User: My starting design is a 78-residue minibinder against the bacterial ribonuclease VapC. How does it sit?

Target: MRLWILDTDTLSLFLHGEPNVCQRVSRVVPDELAVAIITVEEVLTGWYAEVRRARRDEQLVRAYAALQQAVEFFRFVRILPFNQDAVRRYHELRRQHRRVGTNDLRIAAIAMEHLGIVVTRNEGDFGVVEGLVTEDWSTLSE

Starting binder: DLEEIRRLREEIRELRAQVEEYLEQLEELKEAIEASGEPPSDEEEAEDKALKQSLKSSAIKEIAARVQLERAIRRANQ

Structure prediction before any mutation:
Amino acid sequence: MRLWILDTDTLSLFLHGEPNVCQRVSRVVPDELAVAIITVEEVLTGWYAEVRRARRDEQLVRAYAALQQAVEFFRFVRILPFNQDAVRRYHELRRQHRRVGTNDLRIAAIAMEHLGIVVTRNEGDFGVVEGLVTEDWSTLSE
Amino acid sequence: DLEEIRRLREEIRELRAQVEEYLEQLEELKEAIEASGEPPSDEEEAEDKALKQSLKSSAIKEIAARVQLERAIRRANQ
Repeated sequence: MRLWILDTDTLSLFLHGEPNVCQRVSRVVPDELAVAIITVEEVLTGWYAEVRRARRDEQLVRAYAALQQAVEFFRFVRILPFNQDAVRRYHELRRQHRRVGTNDLRIAAIAMEHLGIVVTRNEGDFGVVEGLVTEDWSTLSE
Repeated sequence: DLEEIRRLREEIRELRAQVEEYLEQLEELKEAIEASGEPPSDEEEAEDKALKQSLKSSAIKEIAARVQLERAIRRANQ
């Protein structure tokens, strides 16, 4: 059984209604779709910041609606933990790939522990990780 | 529970139809904008945004219902 792990950028596209990503999410078997806990943290952090930055009532209403929608999605999607096995792999990856962001390497580590496919638009960062399979769900040629 | 499974299947069918309809409308809008050769108008930008909001809302509900259905089927098979 294949496991597709949406990176933070791809999940953001889904939550903004990008049609190619939404179509793919609609067609996958739910057990084959996941996010890493890192992505949950980044999405929630982003919406907390938007709530704080809102200066008009309409901005605040939109920010809370988006936060509520993200929370609703996280109730149902598989969320993969950053456990001791992932930590060990992350340190190995970090020694090899110092230029890749730490959160991307944590996602990569989780994906490798689950033999999962990272769904991302950032093939430059994830593609350098040997043995990691990636896909891009935002393109017309998916 | 058989009643819950039936309800979820019907809900999923309705949500999937909505998702496909919004995807079709977004493709039609994209094609119209491309055929014009001009940047999208304010009305076209508003329509695009509204369709994307509708699409994501239905898509989130659909995957939630599909997860609930899988859970209900697993419970029935124990």

Model: Every structure and outcome here is computed, with no experiment behind it. The binder's second helix supplies most of the interface: L55, A59, I60, I63 and V67 cover target F14, P19, C22, P30, F73 and F76, while K56 and R66 hydrogen-bond to the target's backbone. From the first helix, L23 and L26 lean on target P19.

User: The first candidate carries R71K and R74Y. Binder R71 grazes target R75 and F76, and R74 forms a salt bridge with target D31. True or false: binding changes very little from the parent, the best design so far.

Model: False; predicted binding deteriorates. Neither new side chain holds a steady contact. The salt bridge disappears, but with two mutations it cannot be singled out as the cause.

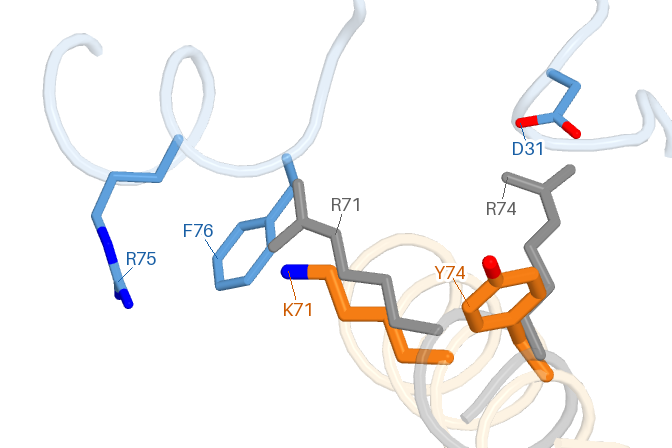
R71K and R74Y near target D31, R75 and F76, with old side chains gray, new ones orange and target residues blue. These views use one predicted model apiece and draw its polar contacts as dashes; a bond that most other predictions lack is treated as absent in the text.

User: Binder L23 rests on target P19 and Q23, and E62 hydrogen-bonds to target S26. Would L23I with E62R outcompete the parent?

Model: No, it is predicted to lose. I23 keeps only Q23, and R62 bonds to the backbone of S26. The long, positive arginine may suit that site poorly, though either mutation could be responsible.

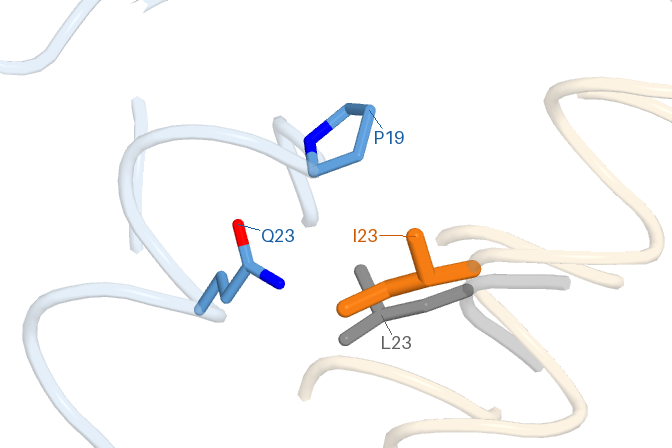
L23I beside target P19 and Q23.

User: Binder E20 pairs with target R27, while E70 lies on target P30, near the like-charged D31. Do E20D and E70D compromise recognition?

Model: No, predicted recognition is unaffected. D20 still reaches R27, and D70 leaves P30 but stays near D31. Both charges are preserved, which probably explains the tie.

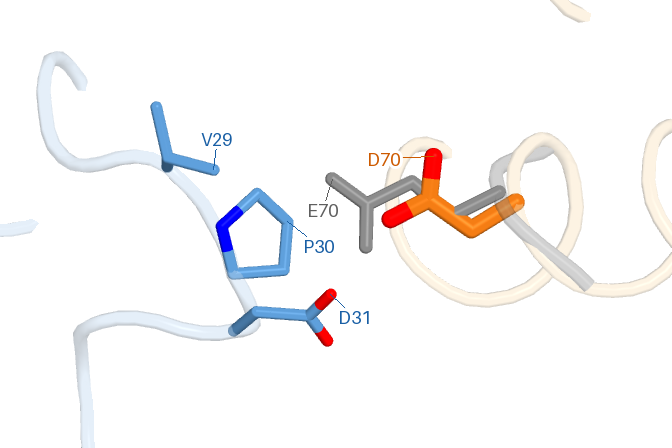
E70D beside target V29, P30 and D31.

User: Binder K56 touches target L15, H16 and Q69, hydrogen-bonding to Q69 and the L15 backbone. A64 sits against target F76. Would K56N with A64L hurt the grip?

Model: Yes, the modelled grip weakens greatly. N56 keeps the Q69 bond but loses H16 and switches its backbone bond to F14. L64 still meets F76, while binder E62 and E70 lose contacts. Asparagine may be too short, or leucine bulky enough to lift the helix.

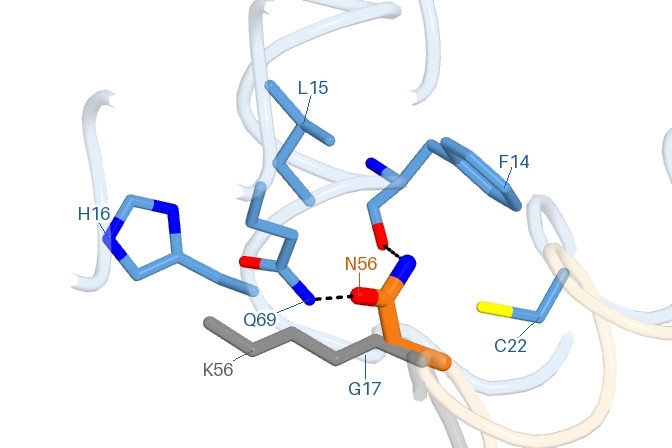
K56N among target F14, L15, H16, G17, C22 and Q69.

User: Binder I63 contacts target F73, and E70 neighbours target P30 and D31. Claim: I63L with E70Q binds about as well as the parent. True or false?

Model: False; it is predicted to bind better and becomes the parent. L63 reaches target L33 as well as F73, and Q70 keeps P30 without a negative charge beside D31. Better packing and relieved repulsion are both plausible contributors.

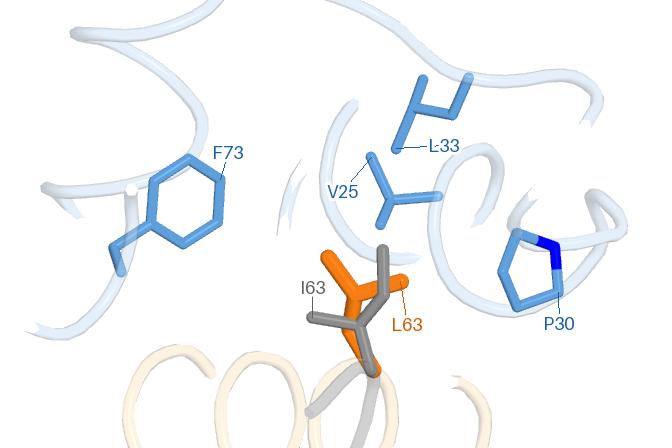
I63L among target V25, P30, L33 and F73.

User: Binder L23 covers target P19 and Q23, while R66 lies on target P30 and bonds to the V25 and V28 backbone. Should I expect L23F with R66I to boost binding?

Model: No, expect no change. F23 keeps both partners, and I66 retains P30 but cannot make the hydrogen bonds. Small gains elsewhere, including binder L63 reaching target F76, may compensate.

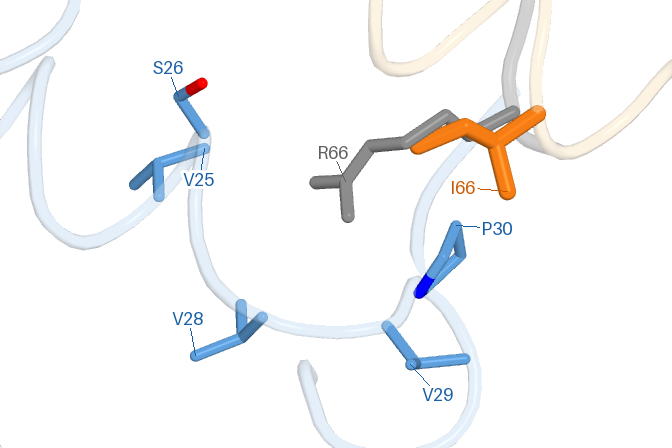
R66I beside target V25, S26, V28, V29 and P30.

User: Binder I60 nestles against target F14 and L15, and A64 against F76. True or false: I60M with A64P changes binding very little.

Model: False; computed binding deteriorates sharply. The binder docks differently, with M60 on target P30 and F76, and P64 on F14, C22, V25 and S26. Proline lacks the backbone NH a helix needs, so distortion is a likely cause, though methionine may contribute.

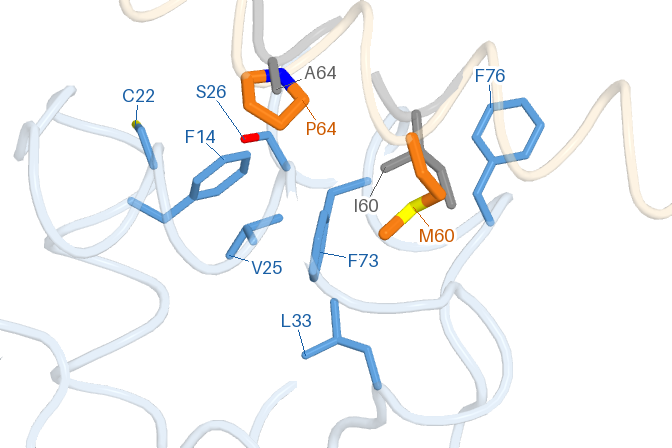
Overlay of I60M and A64P with target F14, C22, V25, S26, L33, F73 and F76.

User: Binder L26 touches target P19, and in this parent R71 bonds to the backbone of target R75. Would L26E with R71K outcompete it?

Model: Plausibly not; the predictions look evenly matched. E26 has no steady partner, and K71 lands on target G17 in a different pose. The tie therefore says little about either residue's role in the original arrangement.

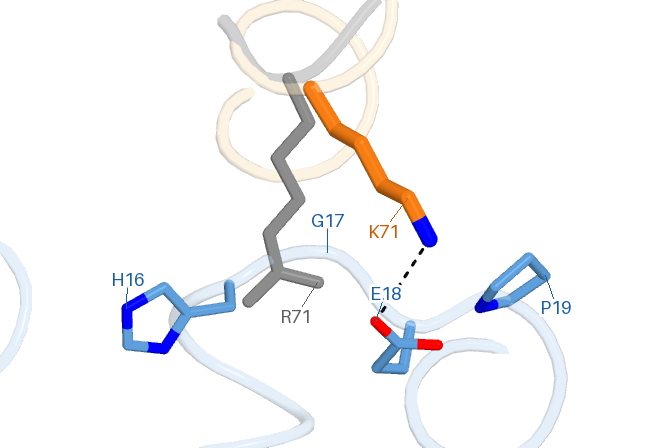
Overlay of R71K with target H16, G17, E18 and P19.

User: Binder E20 now has no steady contact, while L63 meets target L33 and F73. Do E20D and L63N compromise recognition?

Model: No, predicted recognition improves, making this the parent. D20 forms a salt bridge with target R27, N63 keeps F73, and binder I60 gains F73 too. The restored bridge may help, or the smaller asparagine may let the helix settle closer. Neither mutation is tested alone.

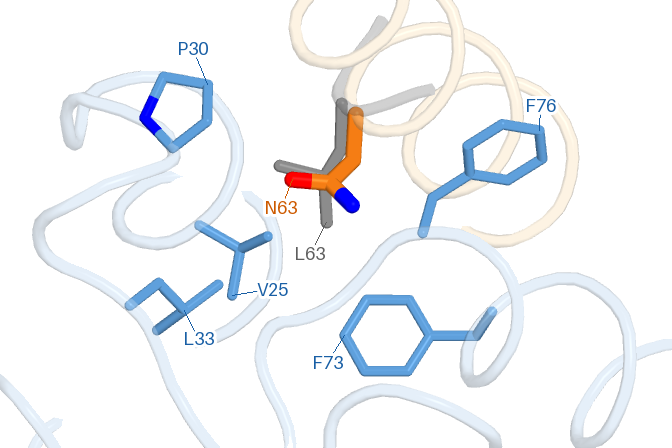
L63N among target V25, P30, L33, F73 and F76.

User: Binder Q18 has no steady target partner, and L23 still covers target P19 and Q23. Would Q18E with L23V hurt the grip?

Model: No, modelled binding holds steady. E18 stays off the interface and V23 keeps both contacts, suggesting that position 23 accepts nonpolar side chains of different sizes.

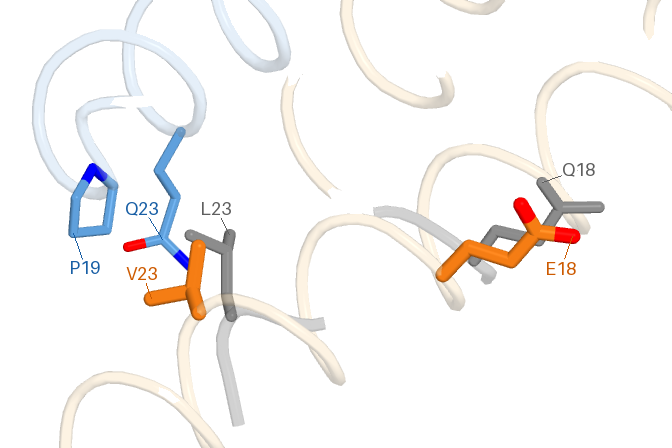
L23V and Q18E, with target P19 and Q23.

User: Binder L55 lies over target P19 and C22, while S57 just brushes target Q69. Claim: L55Q with S57G binds about as well as the parent. True or false?

Model: False; predicted binding is far worse. No reliable docking emerges, so there are no new contacts to interpret. Glutamine puts a polar group on a nonpolar patch and glycine tends to loosen helices; either could explain it.

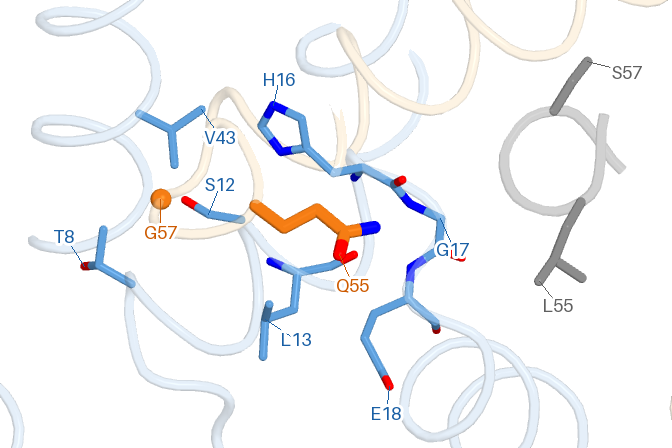
L55Q and S57G laid onto the parent's pose, with target T8, S12, L13, H16, G17, E18 and V43.

User: Binder Q70 rests on target P30, and R74 pairs with target D31. Should I expect a boost from Q70L with R74K?

Model: No, expect a steep decline. K74 preserves the salt bridge, while L70 shifts from P30 onto D31. Crowding a charged carboxylate with leucine may be costly, although the pair leaves that unproven.

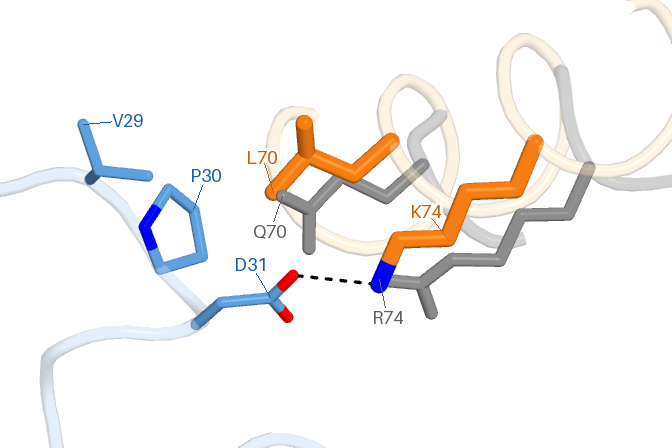
Q70L and R74K beside target V29, P30 and D31.

User: Binder K52 touches target G17, and K56 holds target L15, H16 and Q69. True or false: K52P with K56N changes binding very little.

Model: False; computed binding deteriorates. P52 stays on G17, while N56 bonds to the F14 backbone and loses H16 and Q69. Both K56N candidates fall behind, suggesting lysine's reach matters, but proline could also disturb the helix.

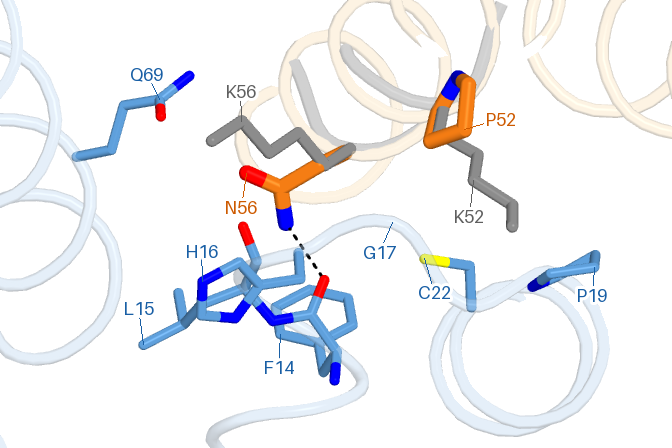
K56N and K52P with target F14, L15, H16, G17, P19, C22 and Q69.

User: Binder L26 leans on target P19, and V67 sits between target P30 and F76. Would L26M with V67Q outcompete the parent?

Model: No, it is predicted to lose. M26 keeps P19, and Q67 keeps both partners while bonding to the P30 backbone. Farther along the helix, binder K52 loses G17 and K56 loses its L15 backbone bond. Fitting glutamine between two rings may tilt the helix.

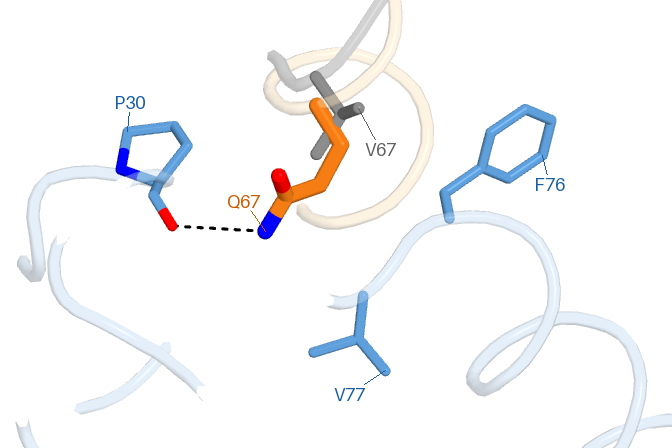
V67Q beside target P30, F76 and V77.

User: Binder Q68 contacts target F76, and R74 bridges to target D31. Do Q68R and R74A compromise recognition?

Model: No, predicted recognition is unaffected. R68 still lies against F76, and A74 has no steady contact. The salt bridge thus looks dispensable, unless R68 compensates, and its loss is a doubtful explanation for the first candidate.

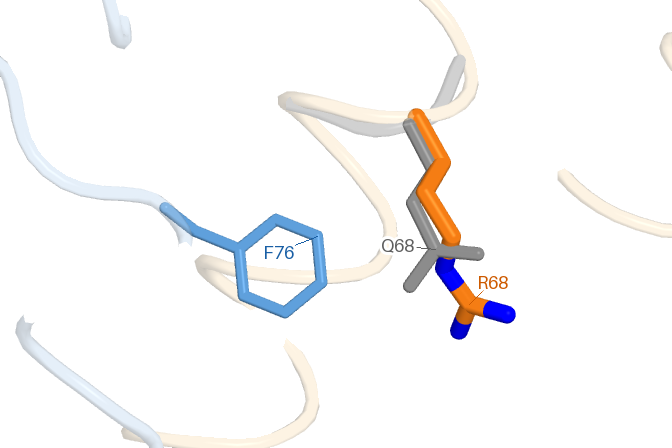
Q68R beside target F76.

User: Binder V19 grazes target S26, and R71 grazes target R75 and F76. Would V19L with R71Y hurt the grip?

Model: Yes, predicted binding weakens greatly. L19 has no steady partner, binder E62 loses its S26 bond, and Y71 turns up on target G17 and P19. That suggests a displaced binder, but the contacts don't reveal why it moves.

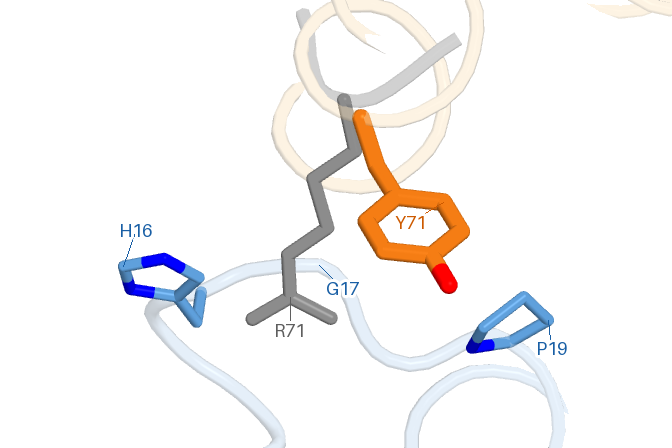
Overlay of R71Y with target H16, G17 and P19.

User: Which design comes out best, and what does this target want?

Model: The design carrying E20D, I63N and E70Q is best, with a confidently modelled interface and better predicted binding than the start.

Final binder: DLEEIRRLREEIRELRAQVDEYLEQLEELKEAIEASGEPPSDEEEAEDKALKQSLKSSAIKENAARVQLQRAIRRANQ

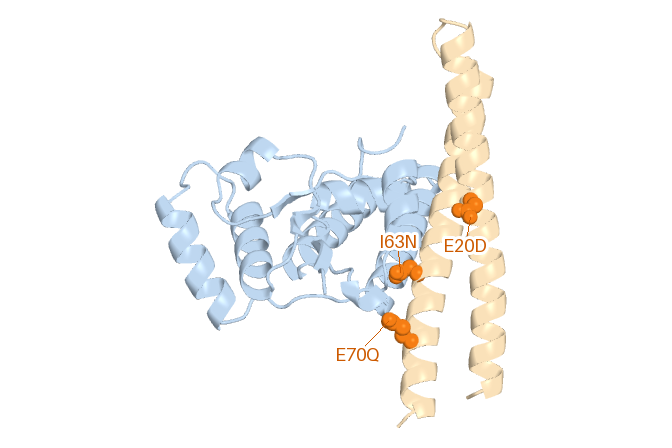
The final complex, with the target pale blue, the binder pale orange and side chains changed from the start as orange spheres.

Because mutations come in pairs, preferences at single positions remain inferences. The predictions favor an unbroken second helix with nonpolar L55, A59, I60, A64 and V67 against target F14, P19, C22, P30, F73 and F76. They also favor a long lysine at binder position 56 reaching target L15, H16 and Q69, asparagine at 63 beside F73, neutral but polar glutamine at 70 near D31, and aspartate at 20 facing R27. Binder E62 is worth keeping for its bond to target S26, while positions 23, 66 and 68 appear more forgiving.

The predictions argue against proline or glycine in the second helix, glutamine at 55 or 67, asparagine at 56, leucine at 64 or 70, and tyrosine at 71 or 74.